# Mutations in a minibinder against nitrogen regulatory protein P-II

Target, nitrogen regulatory protein P-II from Alphaproteobacteria: MTETVERRRIEVLVDAPLVKSVVRASEEAGIRGYTLLPTLGGAGAGGRWSDDQVSGAQSKVIFLTVTTEAKCDVLTDRLAPILESHGLVLFISPVDVVRAEKF

Starting design: SDFEVQLSLDKKTDKLGFSVIDGKKKSGTIDLSGLSDFAKPIVEDMVETYEDLTPDKVKKLSPAEKKDYRDWFNFYIKFLEKQGLPVEYINQ

Computed backbone of the complex, before any changes:
Amino acid sequence: MTETVERRRIEVLVDAPLVKSVVRASEEAGIRGYTLLPTLGGAGAGGRWSDDQVSGAQSKVIFLTVTTEAKCDVLTDRLAPILESHGLVLFISPVDVVRAEKF
Amino acid sequence: SDFEVQLSLDKKTDKLGFSVIDGKKKSGTIDLSGLSDFAKPIVEDMVETYEDLTPDKVKKLSPAEKKDYRDWFNFYIKFLEKQGLPVEYINQ
């Protein structure tokens, strides 16, 4: 029987110059690990973006982590100031994880 | 043409001094005293990004790298403008 525990999967789509701010907020929330995923491009209410072969400042990165509900709430609260002003996209979903000690 | 930028953060007065050459020279100060505690480290990230960008280093950059520094600077300026901070220009 495979044991699983429920956690929260968090994805933050953020402009490249602000990635350090998301990472800093996650560390302050006690989140132990994360992955940064480059994006090829996309479209949203604010228009389109794509990875620029010449410049990274207009690119977007996905900050991905899996953590507890409590730490997820802290991270969300810390990101609130830039969610409103800079249009960060934040996804939260429940997930079941195997080997919960890593999350 | 070359892109030159110098930034100085005076933590005692909460002022960011800037001098930029990008076709034209612009210089001035930005009063950071109204900046939230969340946003202050972002200004430190900006300053850190440019503190080692000497004229000698700029000469060694590819066109792509120069464009990247210019675009990152413009992003940070736009970020600060969205914070509603007063900007005092010199020699405009």

All structures and changes in binding described here are computer predictions, and none is a laboratory measurement.

Round 1. For this binder, F38→L + F79→L is predicted to hinder binding compared with the reference, meaning the best design so far, here the starting one. Binder F38, in helix 1, rests against target I82, and binder F79, in helix 3, against target H86. Leucine keeps the hydrophobic character but gives up the broad aromatic face. The variant has no reliable docked model, so the loss cannot be traced to either site. Both phenylalanines stay.

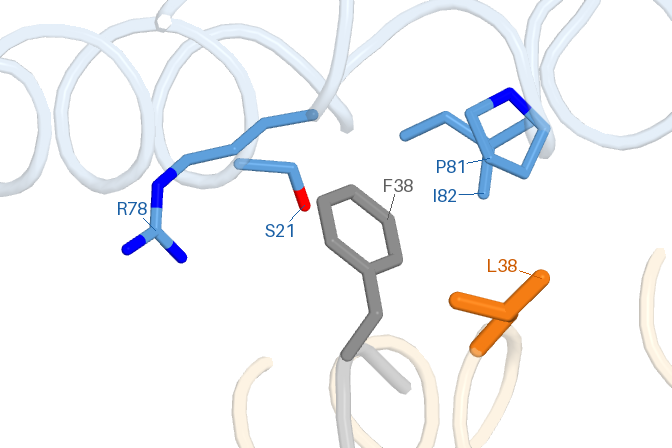
F38→L near target S21, R78, P81 and I82, with the old side chain in gray, the new one in orange and target residues in blue. In every panel, a dashed line is a polar contact in that particular model; the text goes by what most predictions agree on, which may be fewer bonds.

Round 2. If D45→E were made, predicted binding would be essentially untouched. Binder D45, in helix 1, forms salt bridges with K20 and R24 on a target helix. The longer glutamate keeps the K20 pairing and loses R24, while binder F38 picks up target L88. Either acid appears to suit this basic patch, and D45 stays.

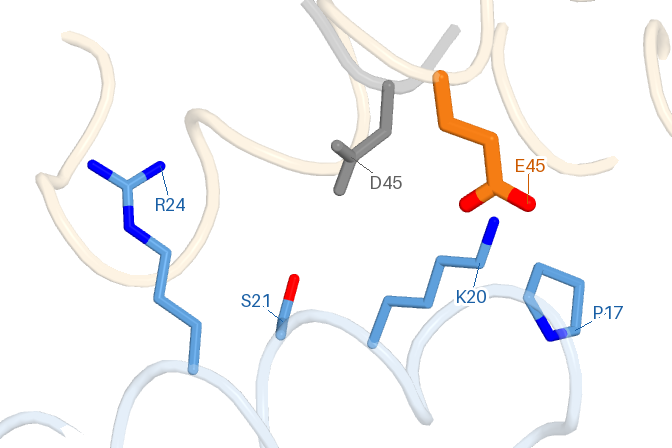
D45→E with target P17, K20, S21 and R24.

Round 3. The computed verdict on A64→E is that it is inconsequential. Binder A64, in helix 3, only grazes V54 in a target loop, and glutamate finds no lasting partner. The position seems too peripheral for the added charge to matter, and the mutation is dropped.

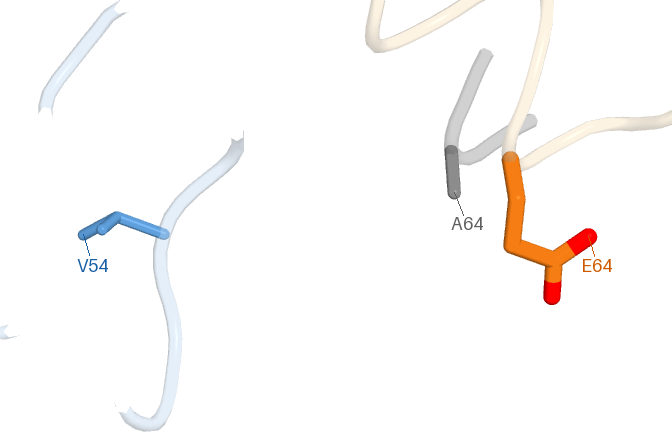
A64→E beside target V54.

Round 4. Relative to the reference, F38→Y + I42→V makes the predicted interaction weaker. In binder helix 1, F38 lies against target I82 and I42 against target L18 and S21. The pair adds a hydroxyl to one nonpolar contact and trims a carbon from its neighbor. The complex can no longer be placed with confidence, which leaves the cause open, and neither mutation is kept.

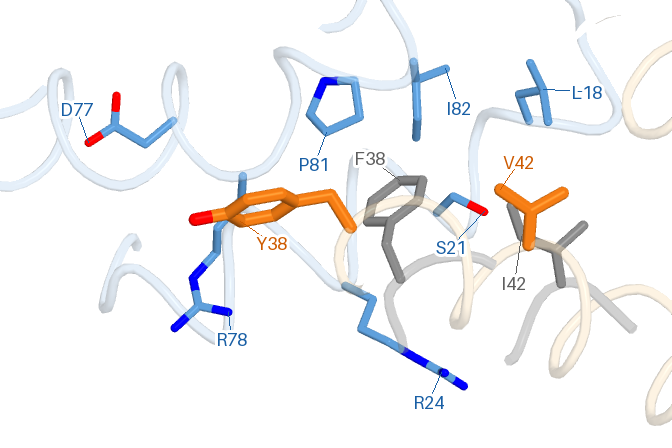
F38→Y + I42→V among target L18, S21, R24, R78, P81 and I82.

Round 5. F38→L + F79→I is expected to strongly disfavor complex formation. The binder again loses the rings that meet target I82 and H86, and no trustworthy bound structure emerges. This variant differs from round 1 only at binder position 79, so the larger drop suggests that β-branched isoleucine fits there less well than leucine, perhaps because it is less comfortable in a helix. The reference stands.

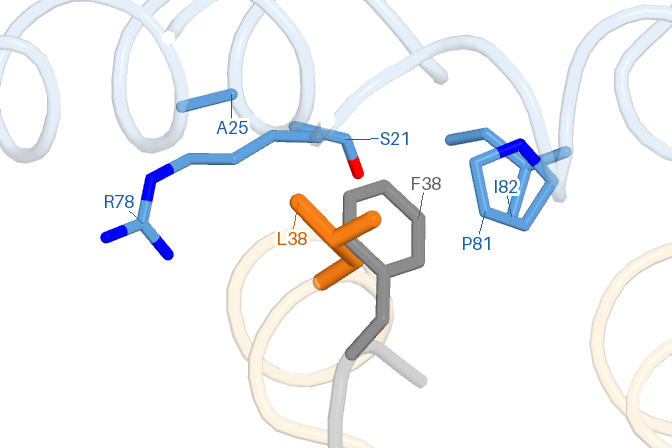
F38→L near target S21, A25, R78, P81 and I82.

Round 6. With D68→K, the modelled hold of the binder on the target tightens. Binder D68, in helix 3, lies against target S55 and hydrogen-bonds to it and to the backbone of G56. Lysine gives up these bonds and makes no persistent contact of its own, so the contacts do not explain the gain. The variant becomes the reference.

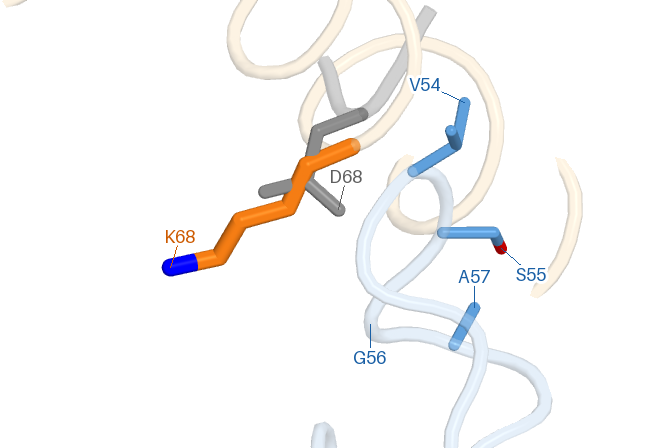
D68→K beside target loop residues V54, S55, G56 and A57.

Round 7. For this binder, K12→E + D37→E is predicted to be binding-neutral. Binder K12 sits in a loop and D37 in helix 1, and neither position engages the target consistently before or after. That probably explains why a charge reversal and a longer acid pass unnoticed. The pair is not carried forward.

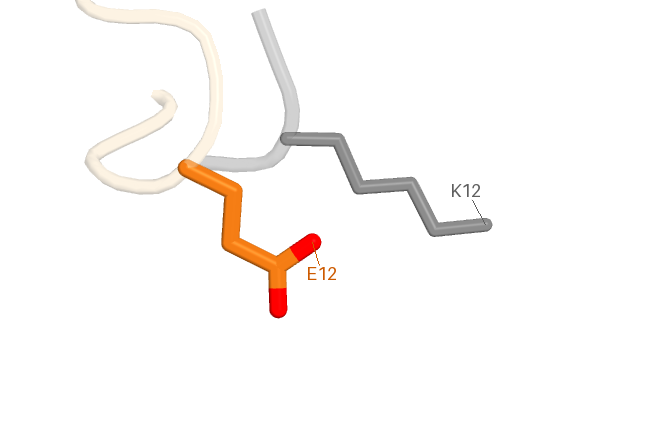
K12→E, with no target residue near enough to be drawn.

Round 8. If I42→V were made alone, binding would be expected to stay about the same. Binder I42 covers target L18 and S21, whereas the smaller valine reaches only L18, and the binder shifts. Its F38 leaves target P81 for S21, where it adds a backbone hydrogen bond, and its S36 hydrogen-bonds to target H86. Binder D45 loses its packing against target K20 and its salt bridge to R24. The gains and losses apparently cancel, and I42 stays.

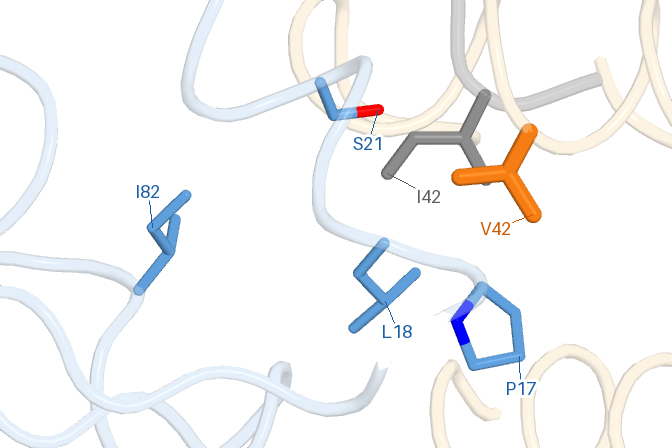
I42→V with target P17, L18, S21 and I82.

Round 9. E48→D + D71→E comes out as inconsequential in the prediction. In this reference, binder E48 in helix 1 only brushes target K20, and the shorter aspartate falls out of reach. Binder D71 in helix 3 skims target S55 and A57, and glutamate skims only A57. Both charges are preserved and the contacts are marginal, so little seems to be at stake. Neither mutation is kept.

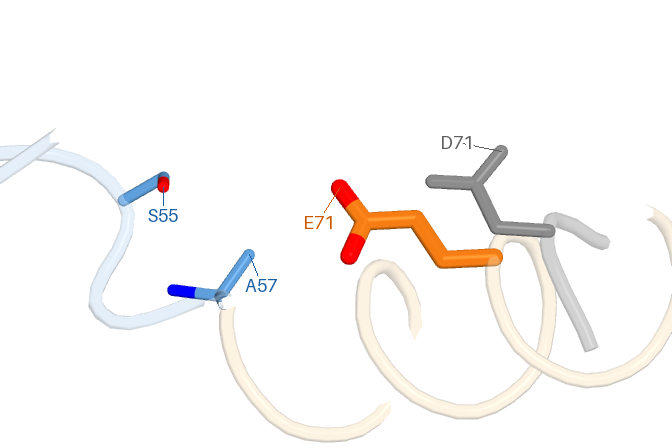
D71→E near target S55 and A57.

Round 10. Relative to the reference, D45→S + E48→K makes the predicted interaction much weaker. Binder D45 lies against target K20 and forms a salt bridge with R24, while binder E48 sits at the edge of K20. The pair removes both acids and presents a positive charge to a positive patch. No dependable complex is modelled, but lost charge complementarity is a plausible cause, since the acid-for-acid swaps of rounds 2 and 9 are tolerated. The two mutations cannot be separated, and both are discarded.

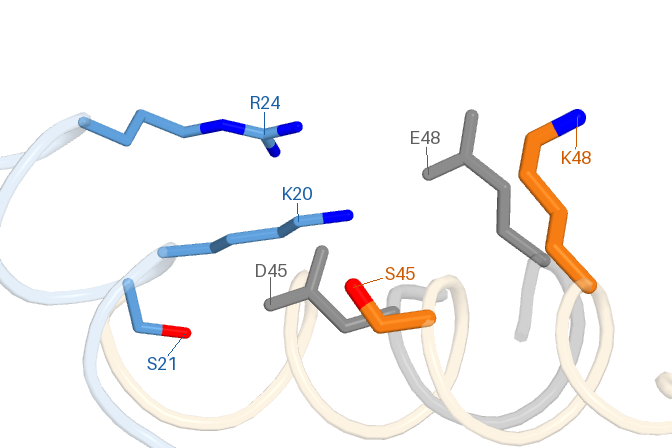
D45→S + E48→K facing target K20, S21 and R24.

Round 11. F38→Y alone is expected to leave complex formation unaffected. The binder's tyrosine ring keeps the contacts of phenylalanine with target P81 and I82, and its hydroxyl adds a hydrogen bond to S85 for no net benefit. Each mutation of round 4 is thus tolerated singly, though in a binder that now carries K68, so the earlier loss could reflect the combination or the background. F38 stays.

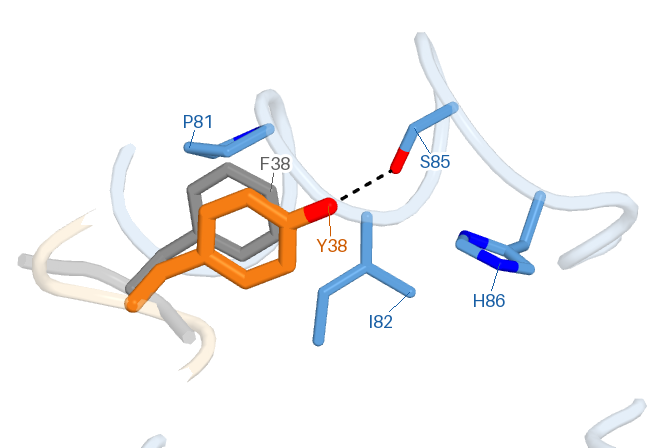
F38→Y with target P81, I82, S85 and H86.

Round 12. With P41→E + K68→D, the modelled hold on the target is about unchanged. Binder P41, in helix 1, makes only glancing contact with target R24. Glutamate there forms a salt bridge with target R78 but also approaches the like-charged E28. The restored binder D68 lightly touches target S55, G56 and A57, where lysine has no stable partner. Binder F38 moves from target P81 to S21 and A25, and binder S36 takes up P81. Undoing round 6 might mask a benefit at position 41, but nothing isolates one, and the reference stands.

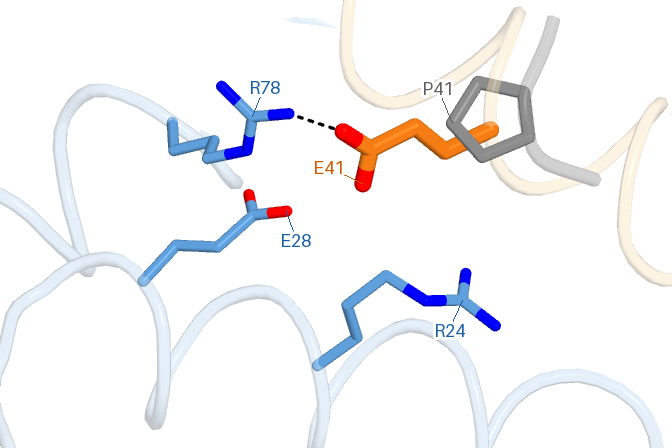
P41→E among target R24, E28 and R78.

Round 13. For this binder, P41→L + W72→Y is predicted to help binding greatly. Where proline just reaches target R24, binder L41 lies against both R24 and A25, offering a larger nonpolar surface and probably a more regular helix. In binder helix 3, W72 contacts target A16 and P17, and the smaller tyrosine contacts P17 and A57. Binder F38 again trades target P81 for S21, binder S36 settles on P81, and binder D37 gains a salt bridge with target R78. Helix 1 appears better seated, though the credit cannot be divided between the mutations. Both enter the new reference.

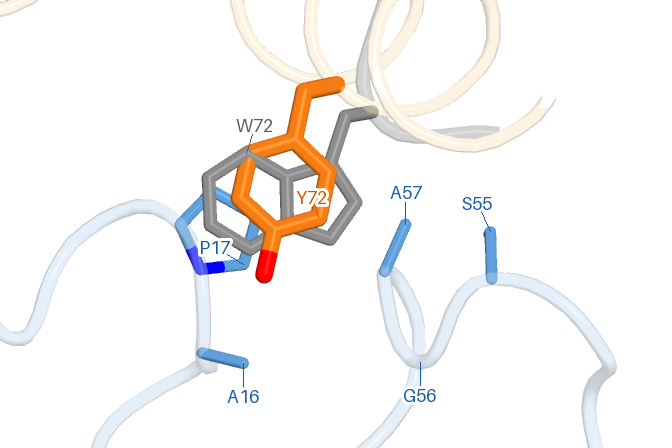
W72→Y with target A16, P17, S55, G56 and A57.

Round 14. If K68→H were made, predicted binding would be severely compromised. In the new reference, binder K68 lies along target S55, and with histidine the docking becomes uncertain. A stiff ring may fit beside this loop less well than either lysine or the small aspartate, but no contact confirms this. K68 stays.

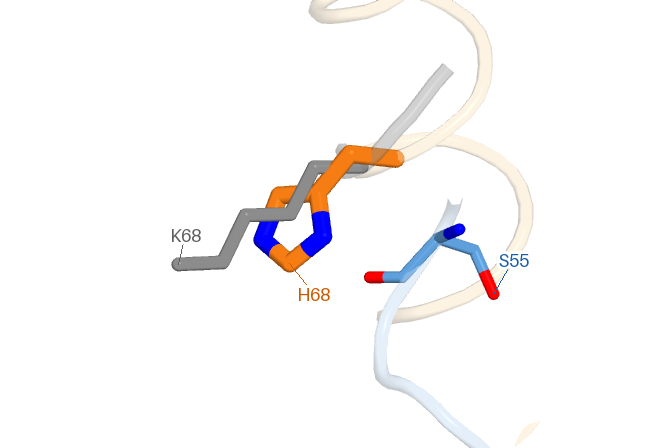
K68→H beside target S55.

Round 15. The computed effect of T29→I is negligible. Position 29 lies in the binder's third strand, and neither threonine nor isoleucine makes a sustained contact with the target. The added hydrophobicity presumably has nothing to act on at the interface, and the mutation is dropped.

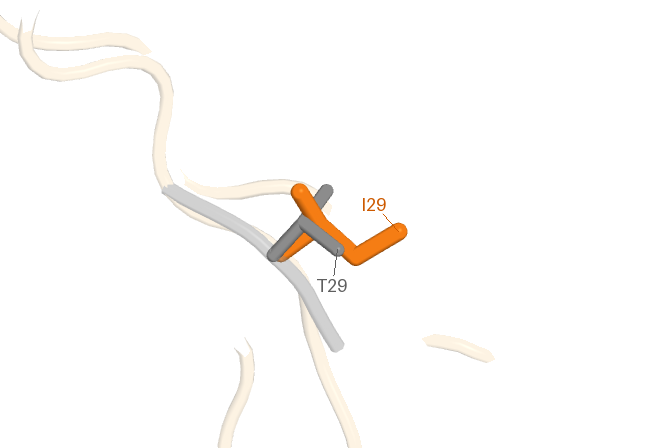
T29→I, with no target residue within drawing range.

Round 16. Relative to the reference, D37→E + Y50→L makes the predicted interaction weaker. The salt bridge from binder D37 to target R78 fades to a passing contact with glutamate. Binder position 50, also in helix 1, has no regular target partner with either side chain. D37→E is part of a neutral pair in round 7, before that bridge exists, so the length of the acid may matter only now. Losing tyrosine could also disturb the binder's own fold. Neither mutation is kept.

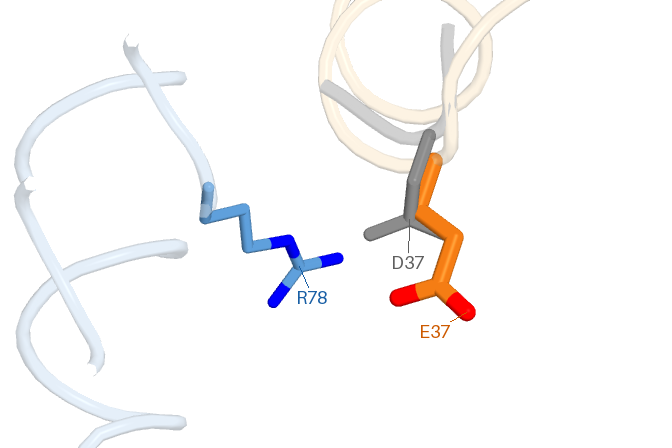
D37→E next to target R78.

Round 17. F38→S is expected to strongly disfavor complex formation. Binder F38 now nestles between two target helices, touching S21, V22 and A25 on one and R78, L79 and I82 on the other. Serine reaches only P81. Although binder I42 picks up target I82, the S36, D37 and L41 contacts with target P81, R78 and A25, respectively, all disappear. This single mutation suggests that the large ring both fills the groove and positions its neighbors. F38 stays.

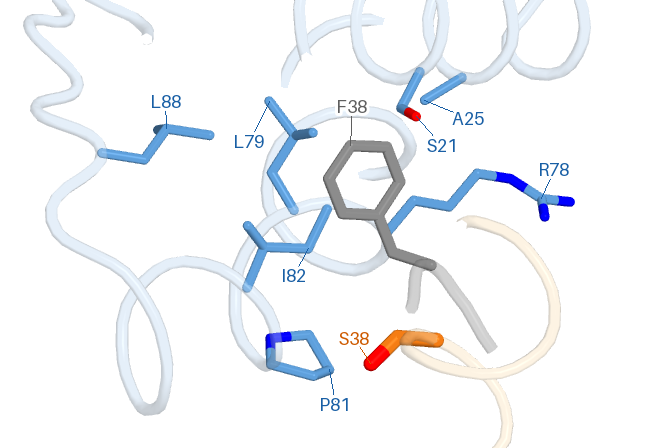
F38→S among target S21, A25, R78, L79, P81, I82 and L88.

Round 18. With F79→Y, the modelled hold on the target loosens sharply. Binder F79 lies against target I82 and H86, with a backbone hydrogen bond to H86. Tyrosine still touches and hydrogen-bonds to H86 but loses I82. Binder F38 gains target H86 and loses R78, binder S36 leaves target P81, and binder D45 gains a hydrogen bond to the backbone of target S21. The hydroxyl probably pulls the ring off its nonpolar seat and unsettles helix 1 as well. F79 stays.

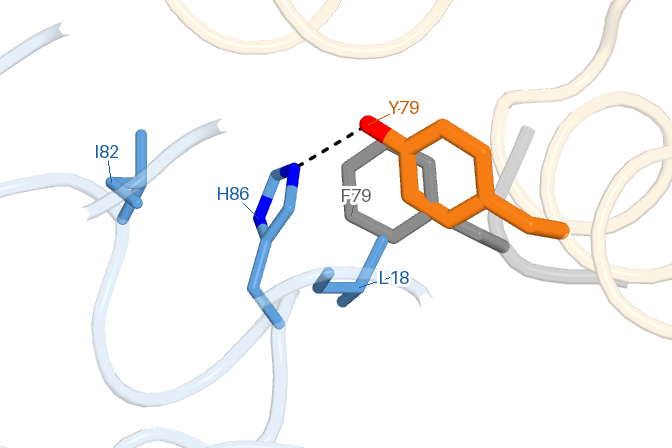
F79→Y with target L18, I82 and H86.

Round 19. For this binder, D37→Q + F75→H is predicted to hinder binding severely. Uncharged glutamine replaces the salt bridge from binder D37 to target R78 with a faint contact. In binder helix 3, histidine keeps the contacts of F75 with target D15, P17 and L18 and adds a hydrogen bond to D15, while binder D45 gains one to the backbone of target S21. The lost charge, a more polar ring against nonpolar P17 and L18, or both could be responsible. The pair is discarded.

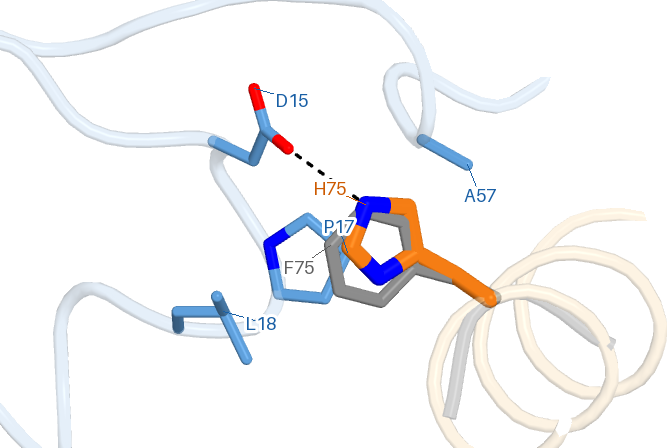
F75→H with target D15, P17, L18 and A57.

The best design overall is that of round 13, which carries P41→L + D68→K + W72→Y. It is predicted to bind far better than the starting design, through a confidently modelled interface.

Final design: SDFEVQLSLDKKTDKLGFSVIDGKKKSGTIDLSGLSDFAKLIVEDMVETYEDLTPDKVKKLSPAEKKKYRDYFNFYIKFLEKQGLPVEYINQ

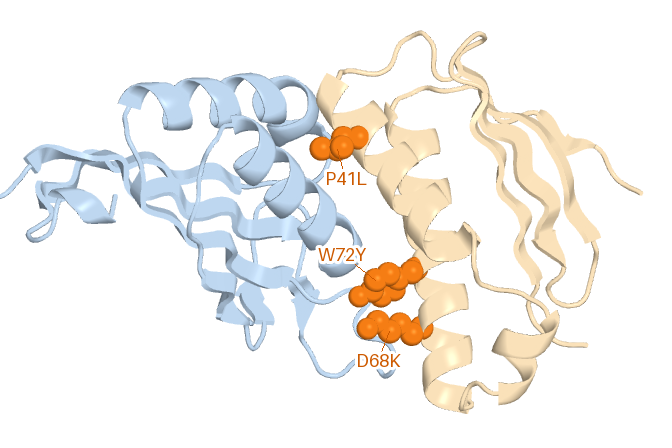
The whole final complex, with the target in pale blue, the binder in pale orange and the side chains that differ from the start as orange spheres.

Against this target, the predictions favor a nonpolar center built from binder helices 1 and 3. Binder position 38 calls for a large ring in the groove lined by target V22, A25, L79 and I82. Serine is very costly there, and tyrosine is tolerated in the one earlier background where it is tried alone. Position 79 favors phenylalanine against target I82 and H86. Binder L41 and I42 extend the packing to target R24, A25 and L18, while binder Y72, F75 and Y76 gather around target P17. The support for L41 and Y72 applies to them as a pair.

Around that center, the predictions favor acids facing the target's basic residues: binder D45 and E48, joined by E44, toward K20 and R24, and binder D37 toward R78. At target loop residues V54 and S55, the best design presents K67, K68 and D71. Lysine is favored at position 68 for reasons that remain unclear, and histidine is strongly disfavored.

The changes to avoid are shrinking the central rings, making those at binder positions 79 and possibly 75 more polar, and replacing the acids opposite target K20 and R24 with neutral or basic residues. An extra hydrogen bond is a poor guide here, since the variants that add one at binder position 38 or 75 show no predicted gain.